Student: A phenylalanine on a helix sits in the middle of this binding site, on a bacterial DUF7147 domain-containing protein. The binder is a nanobody.

The target sequence: MKQTFITLGEGLTDLFEFMTMIEYNHQRIDKIIYFHSPQAENKKSSVAIIMNPTTGNHFQAFYIMINAIKYPYPDSNKKFQMINDCAEKFDIPILGIDVQPPQAFHDLSLYYNYLISVLRLQKWIPELQ

The starting nanobody: EVQLVESGGGLVKPGGSLRLSCAASGRTSSIAAMAWFRQAPGKEREFVSAIFRRGYTVYADSVKGRFTISRDNAKNSLYLQMNSLRAEDTAVYYCAALELSPVGGGTEPTYYWGQGTLVTVSS

Predicted structure:
């Protein structure tokens, strides 16, 4: 089975799409993971939808908005609240992880693809089938 | 294909109300969510409200408490009830639909947009 990395943008249309993916796929979602970058000067978080594996010979998708959410999360952070409210409605667990992407990773998509592989090896998210 | 046609725009005084409609036709069974967006002159298109297949609704902060999104599945129609209108609500309002199609173990999005309906809030 192949993992397909799907990156959405940072805008409100992308948030609409991300929330639609949550609602549409809710029974197949393992968890939502926030990746916090507390050491970066422009403090941002990325948020990913981790799908449960399908049976058979299918690819495994996951969806991520990279650096889309301001961090830390005061109660006034509307994007954070909208995603969390949606996840709570569908009983989807939320996990927060502090990350420190090395500057050598100019492409953050590569960094998160690597990080997801590590999380699978550490059994924080489901193995590929 | 999905086609979207908006109606119900017009001129209204501040504090007034309008109800926008969006009729969807074609292959509508794969639509996962519908939304209203708006674009004021000289500004970028912005999100107003969405309703998802299972009935969950979302509103932009600027319209929360004043606007209500709803749908009639029998008529394949989306509505936006706009109350307590302000000059800042003047814009072309667009209906949008998001189709999600299974592709392997994931989904692929397709957007459909209507032509827009003009709402003018003016004395």
């Amino acid at each position: 089975m192949k993992q397909t990395f799907i990156t959405l943008g940072e805008g409100l249309t992308d948030l609409f799409e991300f929330m639609t993916m949550i609602e549409y796929n809710h029974q197949r979602i393992d968890k939502i993971i926030y990746f916090h970058s507390p050491q970066a000067e422009n403090k941002k978080s990325s948020v990913a939808i981790i799908m449960n594996p399908t049976t058979g010979n299918h690819f495994q998708a996951f969806y991520i908005m990279i650096n889309a959410i301001k961090y830390p999360y005061p109660d006034s952070n509307k994007k954070f609240q909208m995603i969390n409210d949606c996840a709570e409605k569908f009983d989807i667990p939320i996990l927060g992880i502090d990350v420190q992407p090395p500057q050598a990773f100019h492409d953050l998509s590569l960094y998160y693809n690597y990080l997801i592989s590590v999380l699978r090896l550490q059994k924080w998210i489901p193995e590929l089938q | 294909e999905v086609q979207l046609v908006e109606s119900g725009g017009g001129l209204v005084k501040p504090g007034g109300s309008l109800r926008l409609s969006c009729a969807a036709s074609g292959r509508t069974s794969s639509i996962a969510a519908m939304a209203w967006f708006r674009q004021a002159p000289g500004k970028e298109r912005e999100f107003v409200s969405a309703i998802f297949r299972r009935g969950y609704t979302v509103y932009a902060d600027s319209v929360k408490g004043r606007f209500t999104i709803s749908r009639d599945n029998a008529k394949n129609s989306l509505y936006l009830q706009m109350n307590s209108l302000r000059a800042e609500d003047t814009a072309v309002y667009y209906c949008a639909a998001l189709e999600l199609s299974p592709v392997g173990g994931g989904t692929e999005p397709t957007y459909y947009w209507g032509q827009g309906t003009l709402v003018t809030v003016s004395s």

Tutor: That is target Phe16, surrounded by side chains from the nanobody's framework and all three binding loops, CDR1 to CDR3. Numbering runs sequentially along each chain, without an antibody scheme. All the structures and binding effects we discuss are computed, not measured.

Student: The first trial changes nanobody tyrosine 56 to glutamine, in CDR2. The tyrosine rests against target Cys86 and Lys89. Gain, loss or no change?

Tutor: A large predicted loss. No reliable bound arrangement emerges, perhaps because polar glutamine offers too little hydrophobic surface. The start remains our working design.

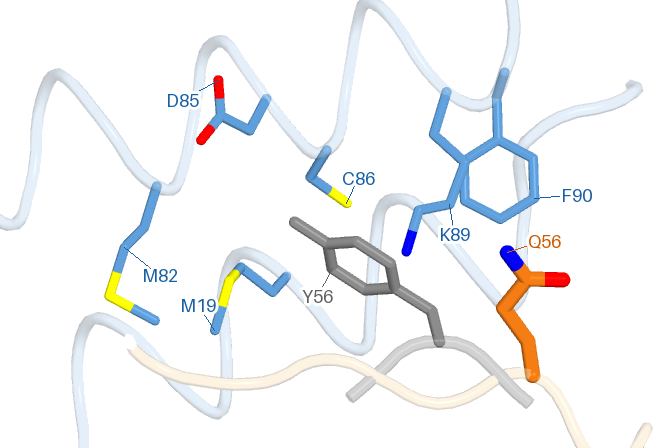
Tyrosine 56 (gray) to glutamine (orange), with target residues including Cys86 and Lys89 in blue. Here and below, any dashes link polar atoms that lie close in one sampled model; the text follows the consensus of the predictions, so the two can differ.

Student: In CDR3, take valine 103 to glutamate and threonine 107 to leucine. The valine grazes target Phe59, and the threonine hydrogen-bonds to target Tyr63. Does the pair improve complementarity?

Tutor: No, predicted binding is about unchanged, so neither is kept. Glu103 finds no stable partner, while Leu107 trades the hydrogen bonds for contact with target Met21, possibly an even exchange.

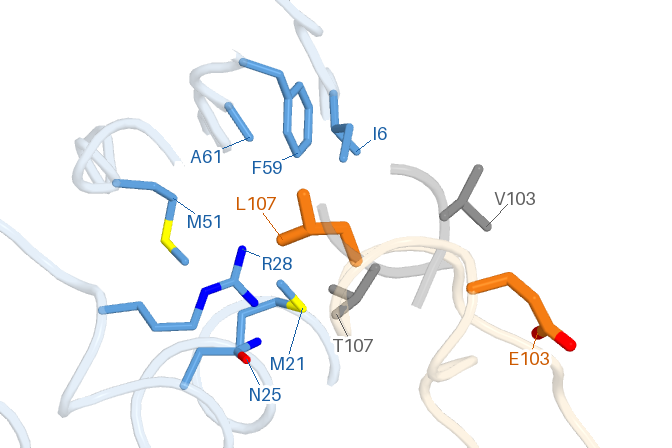
Valine 103 to glutamate and threonine 107 to leucine, with target Met21 and Phe59.

Student: CDR3's Leu98 touches target Phe16, Glu17 and Thr20. Its Tyr111 touches Phe16 too, and hydrogen-bonds to target Glu17 and the Thr13 backbone. Would leucine 98 to proline with tyrosine 111 to glycine outcompete the working design?

Tutor: No, it is expected to lose badly, and its placement on the target is uncertain. Proline may distort the loop and glycine removes a whole side chain, but their effects can't be separated.

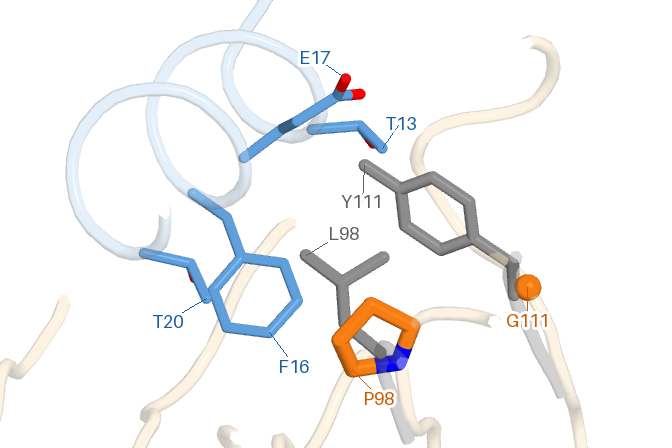
Leucine 98 to proline and tyrosine 111 to glycine, overlaid on the earlier pose beside target Phe16 and Glu17.

Student: CDR2's Phe52 lies against target Phe16, Met19, Thr20 and Glu23. Does phenylalanine 52 to asparagine give better affinity?

Tutor: No, far poorer predicted affinity, with no convincing complex. A small polar amide probably can't cover this largely hydrophobic stretch of helix.

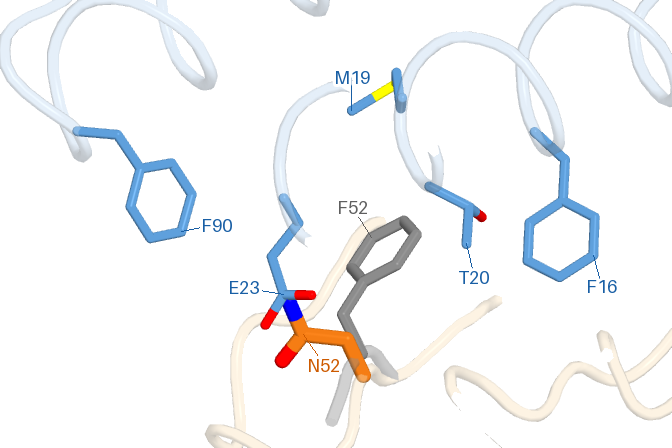
Phenylalanine 52 to asparagine, overlaid on the earlier pose beside target Phe16, Met19 and Glu23.

Student: Further along CDR2, Val58 touches target Met19 and Met82. Which way does binding move with valine 58 to methionine?

Tutor: Upward: predicted binding improves, and this becomes the working design. Met58 reaches target Leu15, Phe16 and Met82, and framework Phe47 now meets Phe16 as well. The longer, flexible chain seems to fill space that valine leaves open.

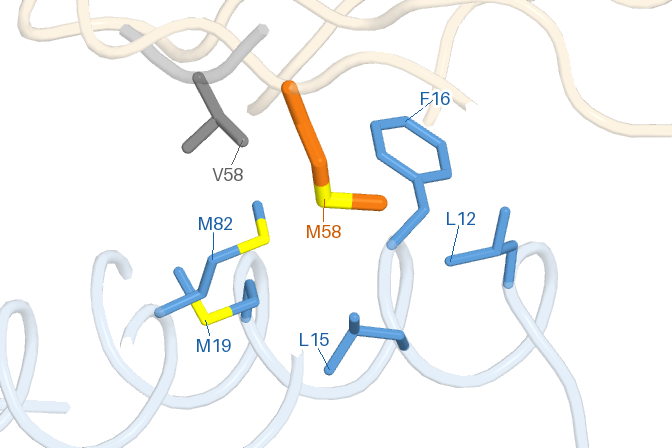
Valine 58 to methionine, with target Leu15, Phe16 and Met82.

Student: Now phenylalanine 52 to leucine with arginine 54 to serine. The ring covers that same stretch of helix, and the arginine leans on target Glu23 and Phe90. Gain, loss or no change?

Tutor: A predicted gain, and both carry forward. Leu52 retains target Phe16, Met19 and Glu23, while Ser54 hydrogen-bonds to Glu23 through backbone and side chain. Leucine may preserve the hydrophobic cover while serine secures the polar edge, though either could account for the gain.

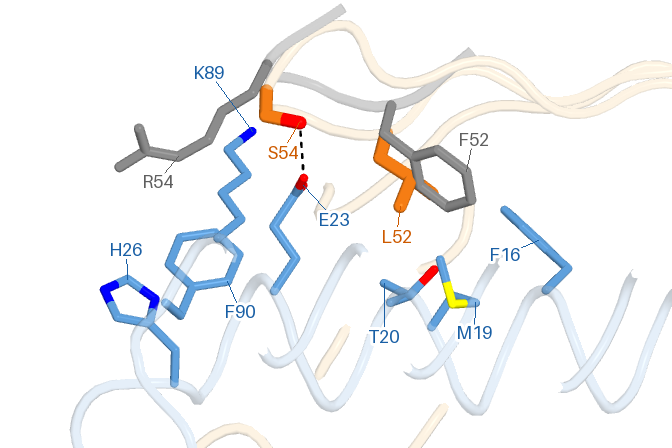
Phenylalanine 52 to leucine and arginine 54 to serine, with target Phe16, Met19 and Glu23.

Student: CDR1's Ala33 touches target Phe16. Does alanine 33 to glycine improve the fit?

Tutor: No, modelled binding is much the same, so alanine stays. Glycine only brushes that ring, suggesting the methyl group contributes little.

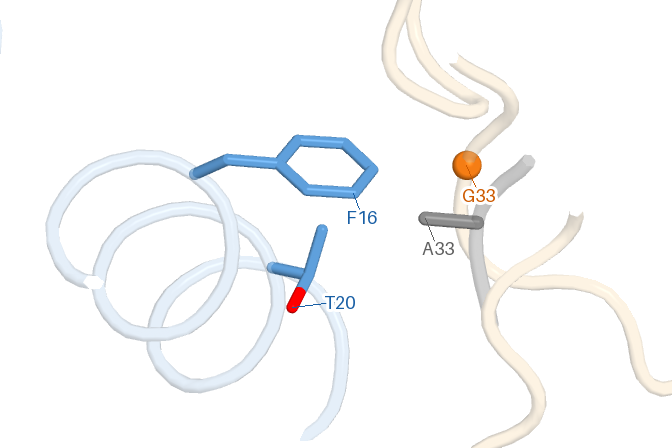
Alanine 33 to glycine, with target Phe16 and Thr20.

Student: Nanobody Arg53 has a backbone hydrogen bond to target Glu23, and Leu98 sits against target Phe16, Glu17 and Thr20. Would arginine 53 to tyrosine with leucine 98 to phenylalanine outcompete the working design?

Tutor: No, it is predicted to lose by a wide margin. Tyr53 hardly reaches Glu23, and Phe98 keeps only Phe16. The rings may be too bulky to seat against the helix, but neither is tested alone.

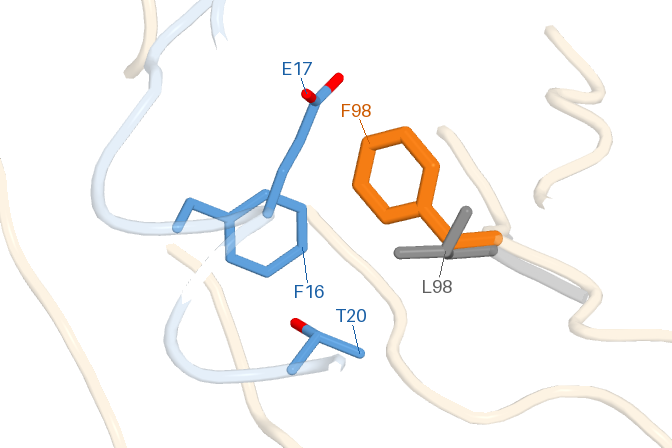
Leucine 98 to phenylalanine, with target Phe16, Glu17 and Thr20.

Student: Nanobody Thr107 rests on target Tyr63 and makes a backbone hydrogen bond to it. Does threonine 107 to valine raise affinity?

Tutor: No, computed affinity is about equal, and threonine stays. Valine keeps both interactions and adds target Met21, while nanobody Tyr56 loses target Met82. As with leucine here, the hydroxyl looks dispensable.

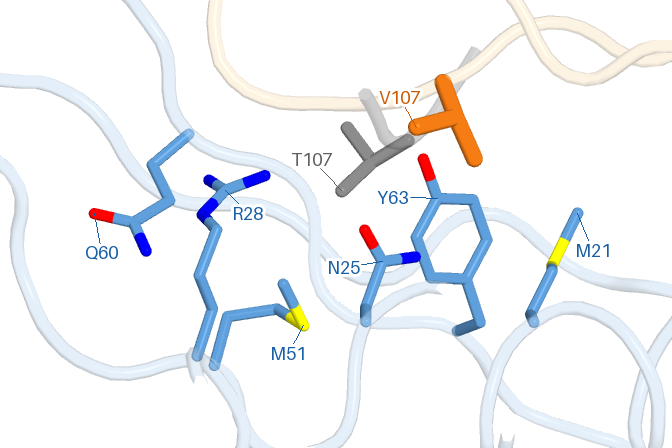
Threonine 107 to valine, with target Met21 and Tyr63.

Student: Consider leucine 100 to tyrosine with tyrosine 111 to histidine, in CDR3. The leucine contacts target Met21 and Tyr24; the tyrosine contacts target Phe16 and hydrogen-bonds to Glu17. In which direction does binding go?

Tutor: Sharply downward in the prediction, leaving no dependable structure to inspect. Tyrosine might crowd position 100, or histidine might fail to reach as far as the old tyrosine does.

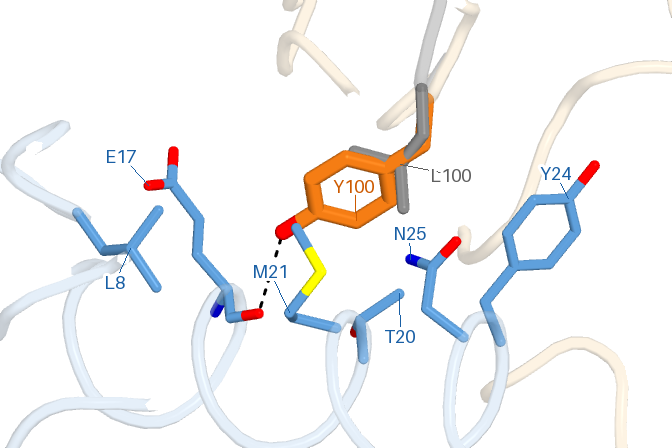
Leucine 100 to tyrosine, with target Met21 and Tyr24.

Student: What about leucine 52 to methionine with serine 54 to lysine? The leucine meets target Phe16, Met19 and Glu23, and the serine hydrogen-bonds to Glu23. Gain, loss or no change?

Tutor: A predicted loss. Met52 touches target Met19 and Thr20 but leaves Phe16. Lys54 reaches target Phe90 but keeps only the backbone hydrogen bond to Glu23, and nanobody Tyr56 loses target Met82. Any of those missing contacts could matter.

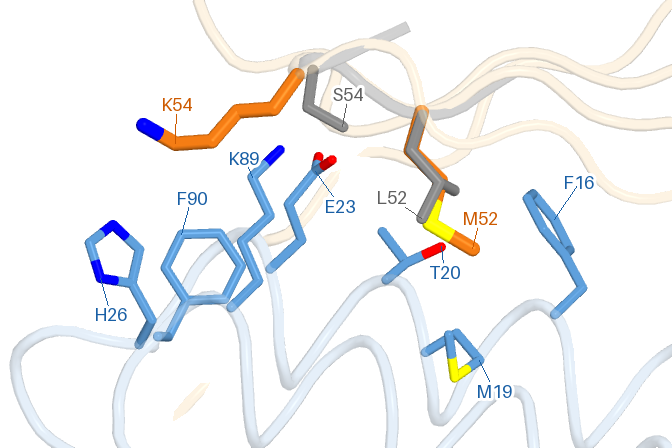
Leucine 52 to methionine and serine 54 to lysine, with target Phe16, Glu23 and Phe90.

Student: Take arginine 53 to methionine with methionine 58 to tyrosine. The arginine's backbone bonds to target Glu23, and Met58 nestles among target Leu15, Phe16 and Met82. Is complementarity improved?

Tutor: No, predicted binding worsens greatly. Met53 only skims Glu23, and Tyr58 lies on target Met19 and Met82. Nanobody Thr107 gains a backbone bond to target Gln60, but Phe47 loses target Phe16, and Leu52 and Tyr56 lose target Met19. The rigid ring may displace its neighbours, though position 53 could contribute.

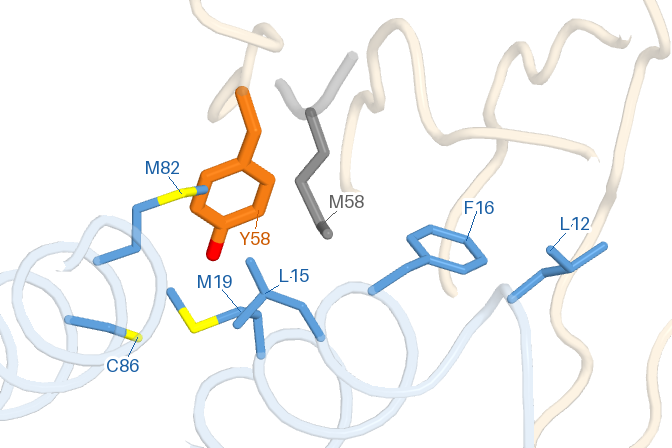
Methionine 58 to tyrosine, with target Phe16, Met19 and Met82.

Student: Now leucine 98 to phenylalanine comes with glycine 106 to arginine. The leucine contacts target Phe16, Glu17 and Thr20; the glycine's backbone bonds to target Asn25. Would this variant outcompete the working design?

Tutor: No, it is expected to fall far behind. Phe98 keeps those partners, but Arg106 holds nothing steadily. Nanobody Ala35, Gly105 and Pro109 lose target Phe16, Arg28 and Met21, respectively. Both Phe98 variants fare badly, which casts suspicion on the ring without isolating it.

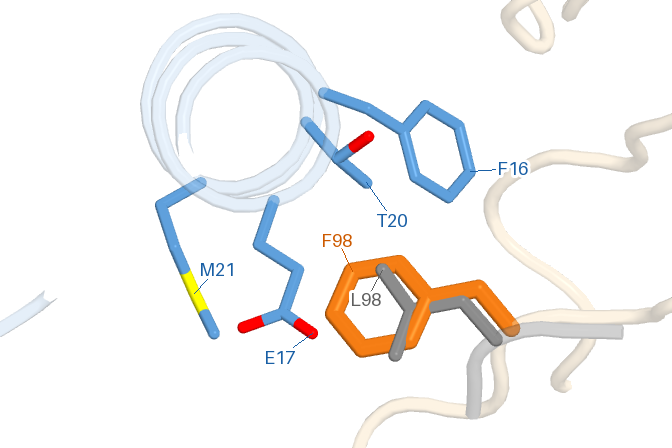
Leucine 98 to phenylalanine, with target Phe16, Glu17, Thr20 and Met21.

Student: Nanobody Tyr56 currently touches target Met19 and Met82, and Gly106 has its bond to target Asn25. Does tyrosine 56 to isoleucine with glycine 106 to leucine give better affinity?

Tutor: Yes, better predicted affinity, and both join the working design. Ile56 contacts target Cys86 and Lys89, and Leu106 reaches Ile6 and Phe59 on the target's strands. Nanobody Leu52 gains target Thr20, while Gly105 loses its bond to target Arg28. Hydrophobic packing from either mutation plausibly outweighs the lost hydrogen bonds.

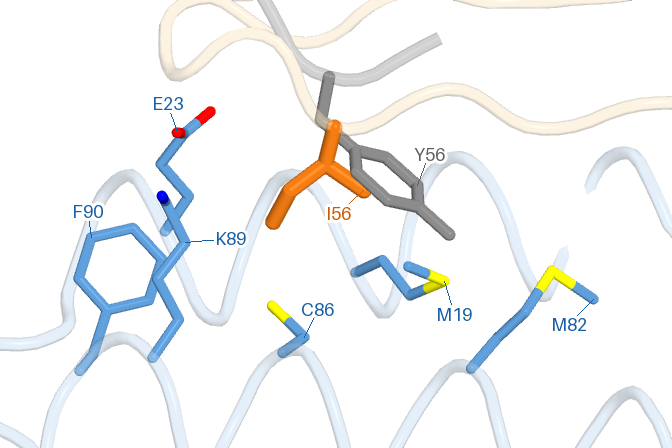
Tyrosine 56 to isoleucine, with target Met82, Cys86 and Lys89.

Student: Next is leucine 52 to phenylalanine with tyrosine 111 to phenylalanine. The leucine spans target Phe16, Met19, Thr20 and Glu23; the tyrosine touches target Phe16 and hydrogen-bonds to Glu17. Which way does binding move?

Tutor: Steeply downward, as modelled. Both rings keep their packing partners, but the Glu17 hydrogen bond disappears, and nanobody Ile56 and Leu106 lose target Cys86 and Ile6, respectively. Since earlier designs accommodate Phe52, the missing hydroxyl is a reasonable suspect, though both mutations may cost something.

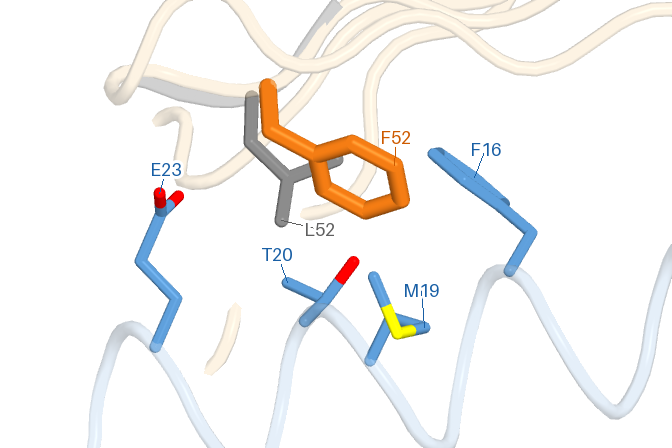
Leucine 52 to phenylalanine, with target Phe16, Met19, Thr20 and Glu23.

Student: In CDR3, Ser101 grazes target Tyr24, and Gly105 skims target Phe59, Ala61 and Tyr63. Gain, loss or no change from serine 101 to phenylalanine with glycine 105 to leucine?

Tutor: A computed loss. Phe101 finds no lasting contact, and Leu105 meets target Asn57. Nanobody Pro109 gains target Glu17, but Leu52, Ile56 and Thr107 lose target Thr20, Cys86 and Tyr24, respectively. The added bulk may shift how the nanobody sits.

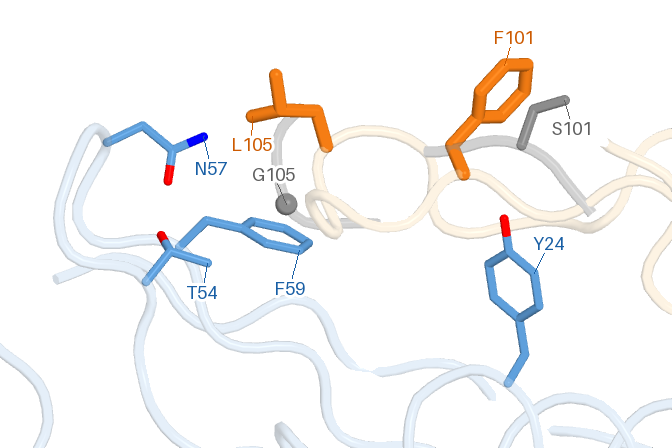
Serine 101 to phenylalanine and glycine 105 to leucine, with target Tyr24, Asn57 and Phe59.

Student: CDR1's Ala32 lightly touches target Thr20 and Glu23. Does alanine 32 to asparagine improve complementarity?

Tutor: No, predicted binding is essentially unchanged, and alanine stays. Asparagine only brushes those residues and target Tyr24, so this position seems peripheral.

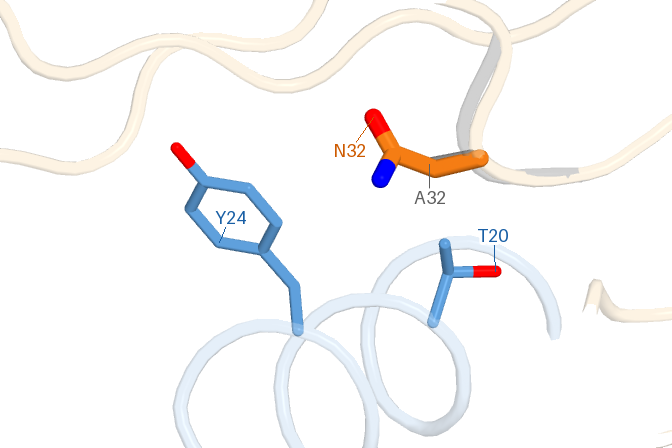
Alanine 32 to asparagine, with target Thr20 and Tyr24.

Student: Nanobody Arg53 still has its backbone bond to target Glu23, and Met58 contacts target Leu15, Phe16, Met19 and Met82. Would arginine 53 to glutamate with methionine 58 to phenylalanine outcompete the working design?

Tutor: No, it is predicted to lose. Both positions keep their partners, so their own contacts don't explain it. Elsewhere, nanobody Phe47 gains target Thr13, while Ile56 loses target Cys86 and Tyr111 loses target Phe16, perhaps reflecting a small shift.

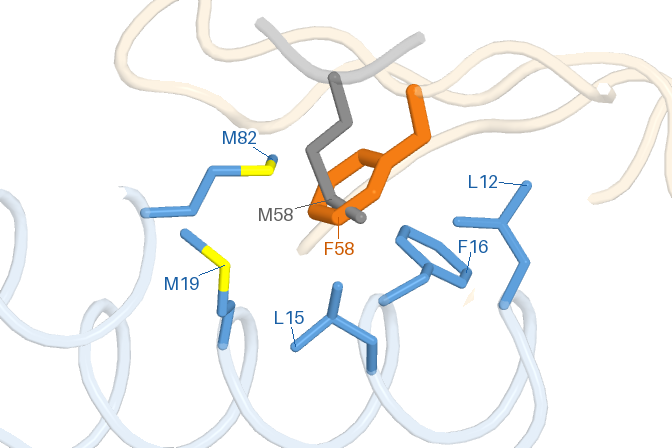
Methionine 58 to phenylalanine, with target Leu15, Phe16, Met19 and Met82.

Student: Which design comes out best overall?

Tutor: The one combining valine 58 to methionine, phenylalanine 52 to leucine, arginine 54 to serine, tyrosine 56 to isoleucine and glycine 106 to leucine. It is predicted to bind far better than the start, with a confidently modelled interface.

Its sequence: EVQLVESGGGLVKPGGSLRLSCAASGRTSSIAAMAWFRQAPGKEREFVSAILRSGITMYADSVKGRFTISRDNAKNSLYLQMNSLRAEDTAVYYCAALELSPVGGLTEPTYYWGQGTLVTVSS

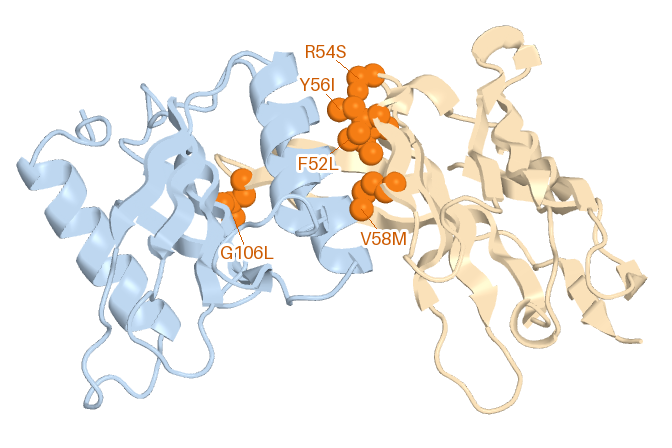
The final complex, with the target pale blue, the nanobody pale orange and side chains that differ from the start as orange spheres.

Student: So what does this target want from a binder?

Tutor: The predictions favor a hydrophobic cradle around target Phe16 and its helix, built from nanobody Leu52, Met58, Leu98 and Leu100 and backed by framework Phe47. At its edges they favor hydroxyls that meet glutamates: Ser54 for target Glu23 and Tyr111 for target Glu17. Aliphatic Ile56 and Leu106 extend the contact toward target Cys86 and Phe59, while nanobody positions 32, 33 and 107 tolerate the changes tried.

They disfavor polar amides at nanobody positions 52 and 56. Variants with rings at 58, 98 or 100, extra bulk at 101 and 105, or a replacement for Tyr111 also fare worse, although those warnings rest on paired mutations and are less certain.